# A nanobody against the acidic helix of Gp0.42

An aspartate on an acidic helix of the target, Gp0.42, lay where all three binding loops of a designed nanobody met. The structures and binding effects described here came from computation, and none was measured in an experiment.

Target sequence: MISAKEARQKLRELHPSEIKCEDVMAELEHLIDLSIEDNKRRVSMKVFTDQVSHTELEVVKEKLEELGYRVKYLPKGPLSNVSMITEIEINVYF

Starting nanobody: EVQLVESGGGLVQAGGSLRLSCAASGSYELGPALRWYRQAPGKQRELVASIYSSGRTEYVDSVKGRFTISRDNAENTLYLQMNSLKPEDTAVYYCWDLRLALRGYDYWGQGTQVTVSS

Folding the sequences together gives this model.
């Protein structure tokens, strides 16, 4: 019997959702609004590398930098396999 | 566990109207980007419309001018108003929530059947 985690991974591999730059921007705008209310100057969010394309992430970075934000993408993966990047942490500073 | 629950589907004659609703179970608040998808028999699930917390909306060309996506944050509910329905709109309709998808897999409810007769 496969684990629930294994089942979720198989579903992602068969039918991954398509996350567009507009979706990432919407989540970041929400987080920024909350950050401002909490008097913070940084937000971060995570996406899986099979959910959003590199091209869409390049557009997100360009749009945020045009607005004056500093943006850093930090690749993440299982610590036991540093060559296998599964996640990208998006950090936005203002 | 969060479930998305679609409702409002039914059988309607061409030219008619339906309004679909989507709510989340429990106390889950719908995310800042929401979508409606549909899947006709033998076809892939396709995007129909998107709405963002900014109020911005997007539609696939085949439904522009006929369908309106909206959300009510006080009721925590997503809507799809479908007017001037055509037989090709026949499908099971599903809502989609960005924040649930960011958990690493898509959340699909049972959907709501829309059938448009000629």

Residues are numbered sequentially along each chain, without an antibody numbering scheme.

The aspartate, target Asp23, formed a salt bridge with binder Arg35 and lay against binder Ala33, Tyr52 and Leu98. Target Glu22 and Glu27 flanked it, touching binder Tyr52 and Arg99, respectively. Each step made one or more replacements in the nanobody and was compared with the parent sequence, the best design up to that point.

## The loops facing the helix

In step 1, Tyr52Leu gave a poorer predicted binder. The CDR2 tyrosine had rested against target Glu22 and Asp23, whereas leucine reached only Glu22, suggesting that a broad ring covered this surface better. Binder Leu102 also exchanged its contact with target Glu27 for one with Val47.

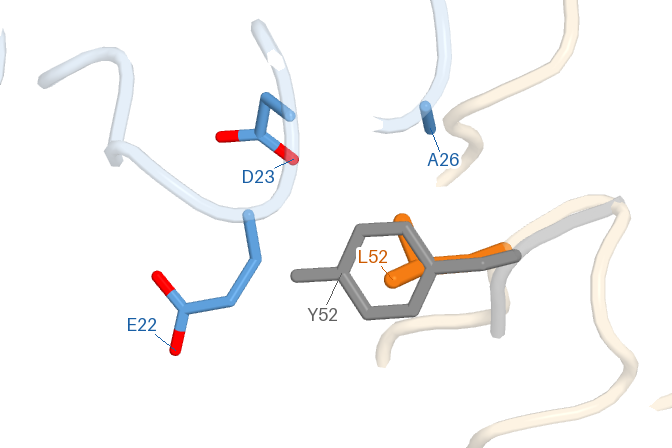
Tyr52Leu beside target Glu22, Asp23 and Ala26, with the old side chain gray, the new one orange and target residues blue. Dashes in these pictures mark polar contacts in a single prediction; the text follows the consensus of the predictions, so the two can differ.

Arg99Lys, in step 2, was far inferior by the score. The CDR3 arginine had lain along target Glu27 and formed a salt bridge with it, but the lysine variant could not be placed reliably. Positive charge alone evidently did not substitute for arginine's flat, hydrogen-bonding guanidinium group.

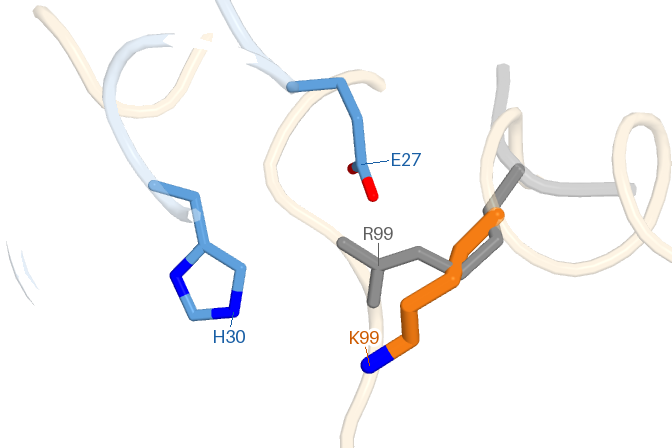
Arg99Lys with target Glu27 and His30.

Step 3 combined Ala33Leu and Tyr52Gly, and the variant was expected to be a much weaker binder. Both original residues had touched target Asp23, and no dependable binding arrangement emerged without them. Leucine may have crowded CDR1 against the helix, or glycine may have left a gap at CDR2.

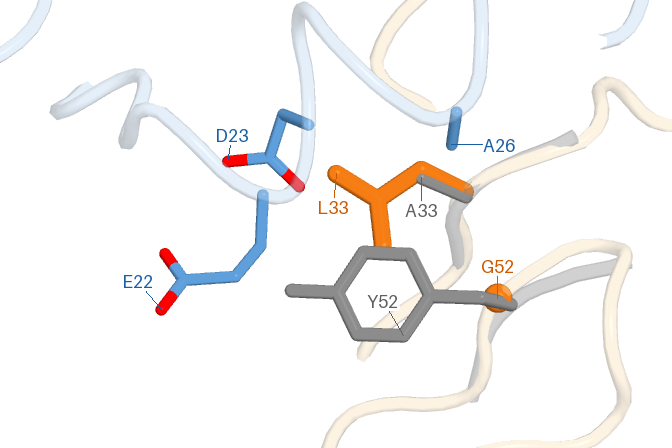
Ala33Leu and Tyr52Gly laid onto the earlier pose, near target Glu22, Asp23 and Ala26.

Tyr52Asn, Glu58Asp and Ala101Val, in step 4, made a far poorer predicted binder whose placement was uncertain. Asparagine removed the ring beside the helix, aspartate kept a negative charge at a position near target Glu22, and valine added branching where the CDR3 backbone had hydrogen-bonded to target Gln51. Their effects could not be separated.

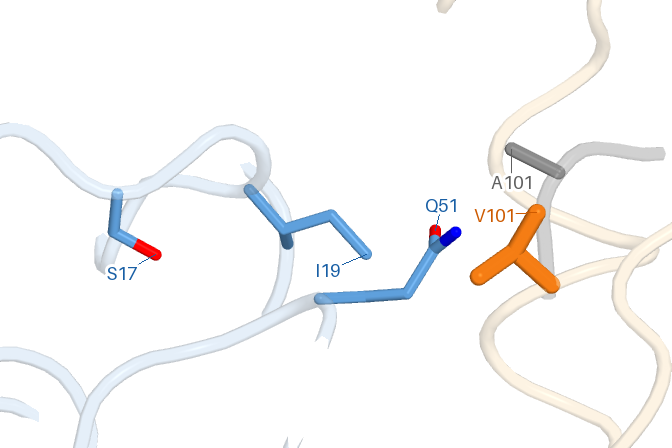
Ala101Val with target Ser17, Ile19 and Gln51.

In step 5, Tyr52Arg was greatly inferior by the score. Arginine might seem a natural partner for target Glu22 and Asp23, yet no credible complex was modelled. The tyrosine's packing against these acids apparently mattered more than an opposing charge.

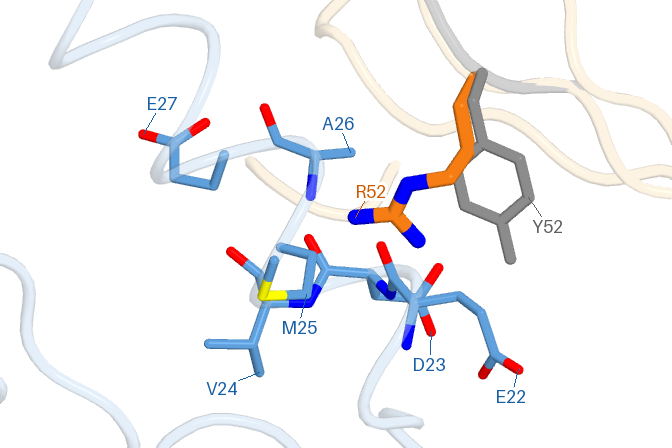
Tyr52Arg superimposed on the earlier pose, along target Glu22 to Glu27.

With Pro32Phe and Leu98Lys, the step 6 variant was expected to be a far weaker binder, and its position was unresolved. The CDR1 proline had sat against target Ala26, Glu27 and His30, and the CDR3 leucine against target Ile19 and Asp23. Either a bulky ring or a partly buried charge could have disturbed this fit. The starting design remained the parent sequence.

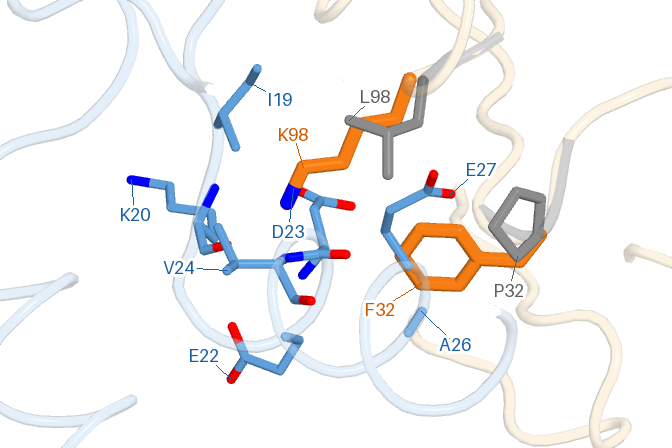
Pro32Phe and Leu98Lys laid onto the earlier pose, near target Ile19, Asp23, Ala26 and Glu27.

## CDR3 and the target strand

Gly104Arg, in step 7, produced a better predicted binder and entered the parent sequence. Glycine had only grazed target Phe48 and Gln51, while arginine lay against Phe48 and formed a salt bridge with target Asp50. Its long, positively tipped side chain plausibly suited an aromatic ring next to an acid. The nanobody also shifted on the target, and binder Leu102 lost contact with target Glu27.

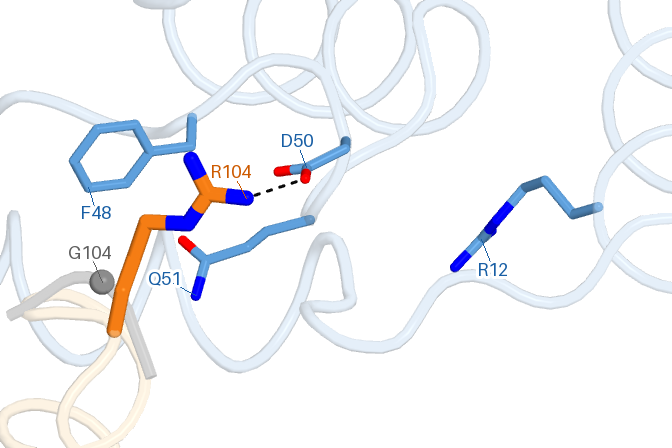
Gly104Arg with target Arg12, Phe48, Asp50 and Gln51.

Step 8, Leu102Ile with Arg104Gly, was inferior by the score. Leucine had nestled against target Ile19 and Met45, which isoleucine merely brushed. Glycine gave up the bridge to target Asp50 and most of the contact with Phe48. Elsewhere, binder Tyr52 gained a hydrogen bond to target Asp23, and binder Arg99 lost its packing against Glu27. Reversing step 7 probably contributed, leaving the cost of isoleucine unknown.

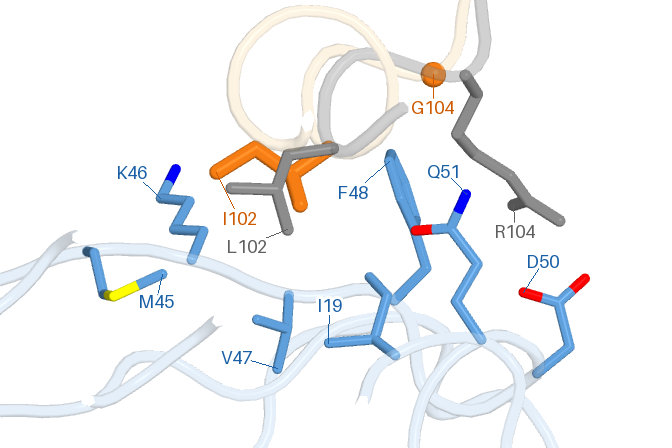
Leu102Ile and Arg104Gly with target Ile19, Met45, Phe48 and Asp50.

## The charged contacts

In step 9, Arg35Trp yielded a much poorer predicted binder with no reliable placement. The CDR1 arginine had joined target Asp23 through a salt bridge and the backbone of target Glu18 through a hydrogen bond. A rigid, neutral indole was unlikely to serve both roles.

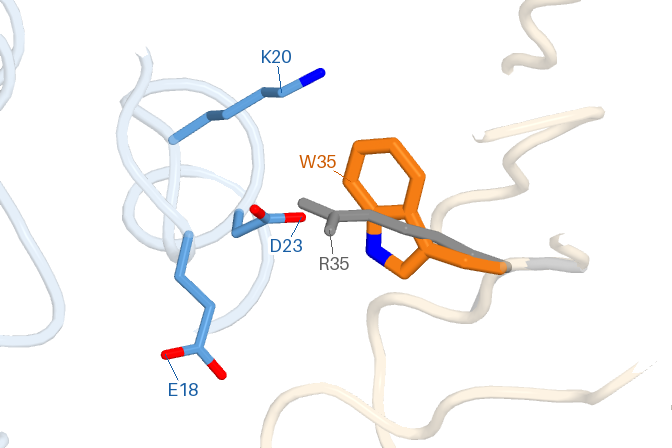
Arg35Trp overlaid on the earlier pose, with target Glu18, Lys20 and Asp23.

Arg35Gln, Tyr52Gly and Arg99His together were far inferior by the score in step 10. They removed the charge paired with target Asp23, the ring over Glu22 and Asp23, and an arginine that engaged target Glu27 and, in this parent sequence, His30. No trustworthy complex remained, and with every loop altered, no single replacement could be blamed.

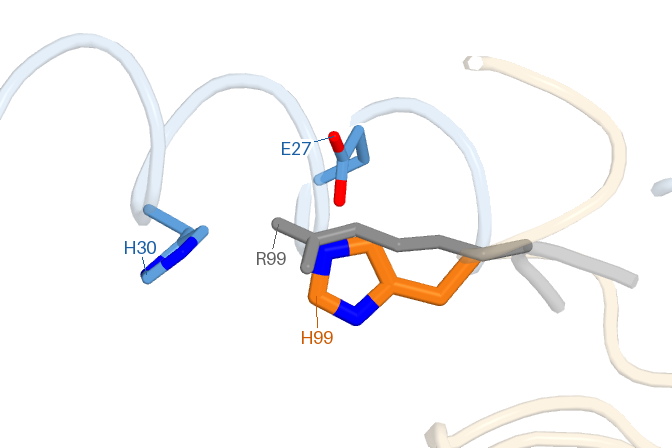
Arg99His with target Glu27 and His30.

Glu58Lys, in step 11, was about equal by the score and was not kept. The CDR2 glutamate had scarcely reached target Glu22, whereas lysine formed a salt bridge with it. Binder Tyr52 also gained a hydrogen bond to target Asp23, and binder Leu102 a contact with target Val47. These gains did not explain the level result, although exposed salt bridges often contribute little.

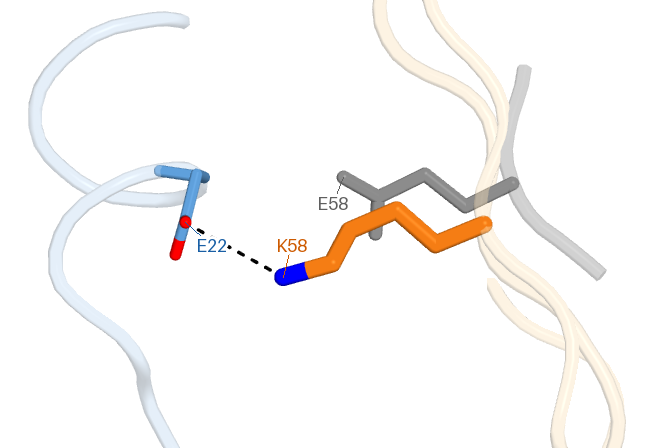
Glu58Lys beside target Glu22.

Step 12 paired Arg99Tyr with Arg104His and gave a comparable predicted binder, leaving the parent sequence unchanged. Tyrosine still lay against target Glu27 and histidine against target Phe48, while hydrogen bonds replaced the salt bridges to Glu27 and Asp50. The bond to target His30 disappeared, as did the contact between binder Leu98 and target Ile19. Polar rings thus seemed able to stand in for these arginines.

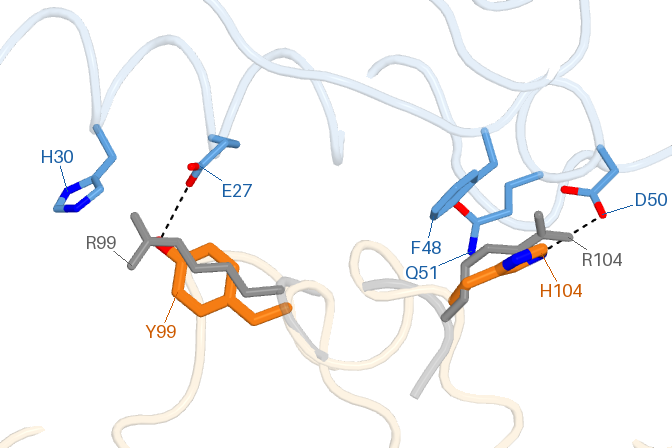
Arg99Tyr and Arg104His with target Glu27, His30, Phe48 and Asp50.

The Arg35Ile variant of step 13 was expected to be a much weaker binder and could not be positioned with confidence. Isoleucine's short hydrocarbon side chain could bond to neither target Asp23 nor the Glu18 backbone. Together with step 9, this suggested that hydrophobic bulk could not replace arginine's polar reach here.

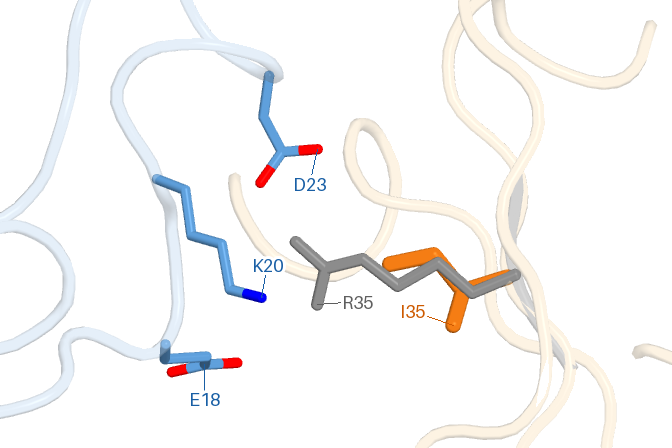
Arg35Ile laid onto the earlier pose, with target Glu18, Lys20 and Asp23.

## The helix face and its margins

Pro32Gly, Ser54Tyr and Arg99Leu made a far poorer predicted binder in step 14. Glycine traded proline's packing against target Ala26 and Glu27 for a backbone hydrogen bond to Glu27. The new CDR2 tyrosine lay against target Glu29, which serine had hardly reached, and both touched and hydrogen-bonded to target Asp33. Leucine still met Glu27 but lacked the salt bridge and the bond to target His30. Binder Arg35 also released the target Glu18 backbone, while binder Leu102 reached target Val47. The losses at the centre appeared to outweigh the peripheral gains.

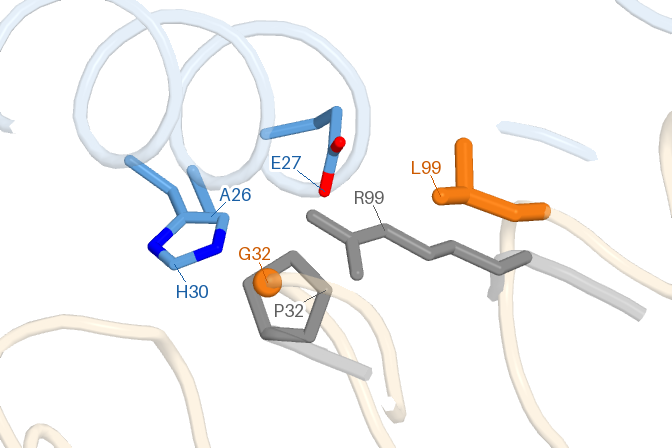
Pro32Gly and Arg99Leu with target Ala26, Glu27 and His30.

In step 15, Arg99His with Asp106Gly was superior by the score, and both were carried forward. Histidine held target Glu27 by a hydrogen bond alone, binder Leu98 lost touch with target Ile19, and CDR3 position 106 had no lasting target contact before or after. The contacts therefore did not explain the gain. Removing a negative charge near an acidic target, or freeing the loop, may have helped.

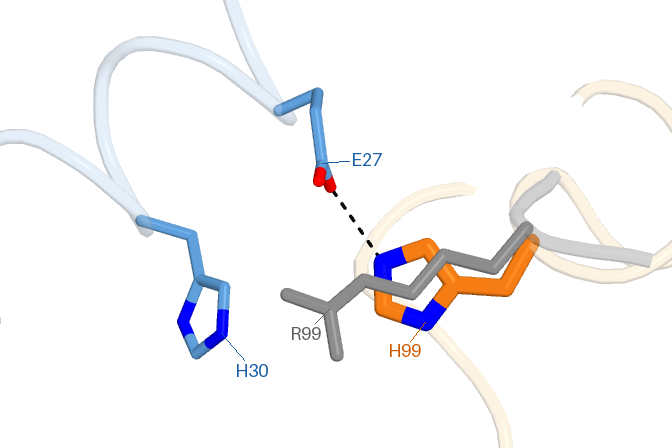
Arg99His beside target Glu27 and His30.

Step 16 introduced Tyr52Trp, His99Arg and Tyr107Phe, and the result was expected to be a stronger binder, so it became the parent sequence. Tryptophan stayed against target Glu22 and hydrogen-bonded to Asp23. Arginine recovered its packing and salt bridge with target Glu27 and its bond to His30, while neither residue at CDR3 position 107 engaged the target steadily. Binder Pro32, Ala33 and Leu98 regained contact with target Glu27, Asp23 and Ile19, respectively. This suggested a closer fit along the helix, though no replacement could be credited alone.

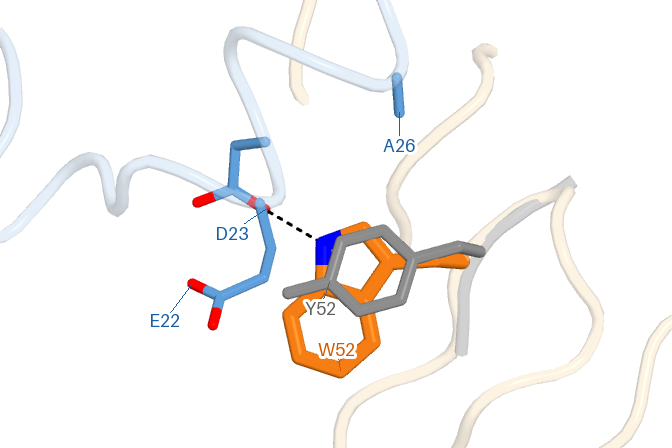
Tyr52Trp with target Glu22, Asp23 and Ala26.

Leu98Phe with Arg99Phe, in step 17, was greatly inferior by the score and gave no dependable complex. A ring at position 98 may have been too large for leucine's place against target Ile19 and Asp23. At position 99, phenylalanine lacked the polar group through which arginine, tyrosine and histidine had engaged target Glu27.

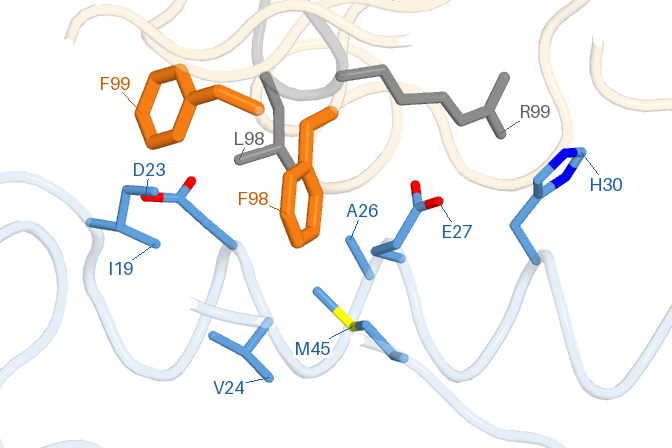
Leu98Phe and Arg99Phe with target Ile19, Asp23, Glu27 and His30.

In step 18, Trp52Phe and Ala101Leu produced a much poorer predicted binder. Phenylalanine kept the contact with target Glu22 but could not hydrogen-bond to Asp23. Leucine preserved the backbone bond to target Gln51 and added packing against Glu18, Ile19 and Gln51, while binder Arg99 no longer lay along target Glu27. Either the missing donor or displacement by the larger leucine could have been responsible.

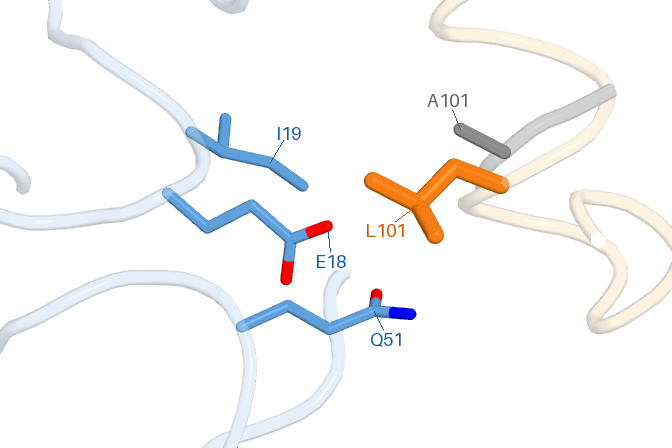
Ala101Leu with target Glu18, Ile19 and Gln51.

Arg56Asn and Leu98Gln, in step 19, were expected to make a far weaker binder, with no settled position on the target. The CDR2 arginine had rested on target Glu22 and formed a salt bridge that asparagine could not reproduce. Glutamine put a polar amide where leucine had met target Ile19 and Asp23. Either change could have accounted for the decline.

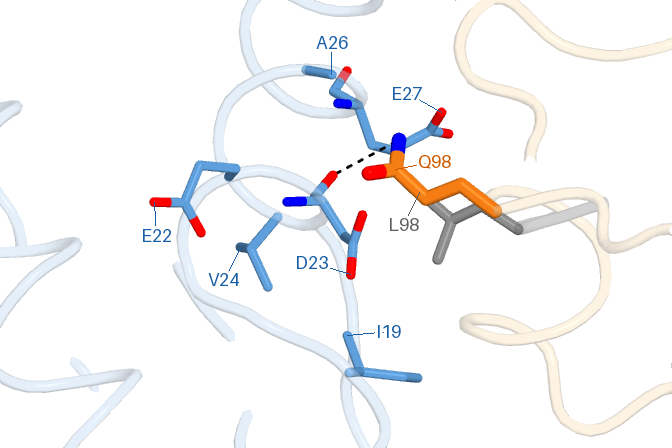
Leu98Gln with target Ile19, Glu22, Asp23 and Glu27.

## The whole interface

The best design was that of step 16, which differed from the start by Tyr52Trp, Gly104Arg, Asp106Gly and Tyr107Phe. It was far superior to the starting nanobody by the score, and its interface was predicted with moderate confidence.

Final sequence: EVQLVESGGGLVQAGGSLRLSCAASGSYELGPALRWYRQAPGKQRELVASIWSSGRTEYVDSVKGRFTISRDNAENTLYLQMNSLKPEDTAVYYCWDLRLALRRYGFWGQGTQVTVSS

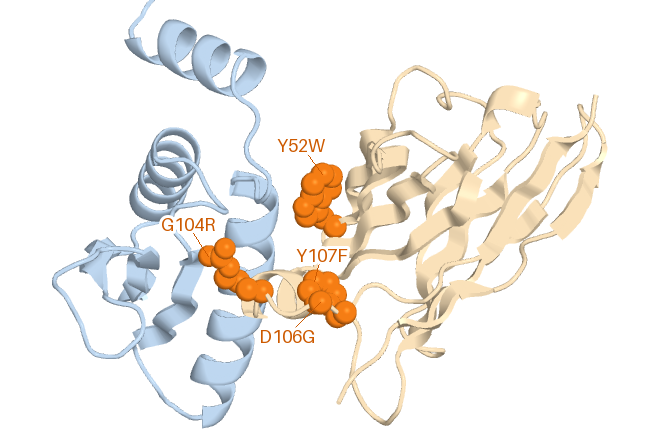
The final complex, with the target pale blue, the binder pale orange and side chains differing from the start as orange spheres.

The predictions favored a binder that met the acidic helix with both hydrogen-bond donors and close packing. Binder position 35 called for arginine, linking target Asp23 and the Glu18 backbone. Position 52 suited an aromatic donor, tyrosine or tryptophan. Position 99 suited a flat, polar partner for target Glu27, with tyrosine or histidine tolerated in place of arginine in some combinations. Beyond the helix, binder Arg104 against target Phe48 and Asp50 was the only gain traced to a single replacement.

The predictions also favored keeping binder Pro32, Ala33, Arg56, Leu98, Ala101 and Leu102, although that evidence came only from combined replacements. They argued against hydrophobic residues at position 35, leucine or arginine at 52, lysine at 99 and, less certainly, extra bulk at the closely packed positions. Positive charge was no general remedy for this acidic target, and seemed to help where the side chain also fitted the surface.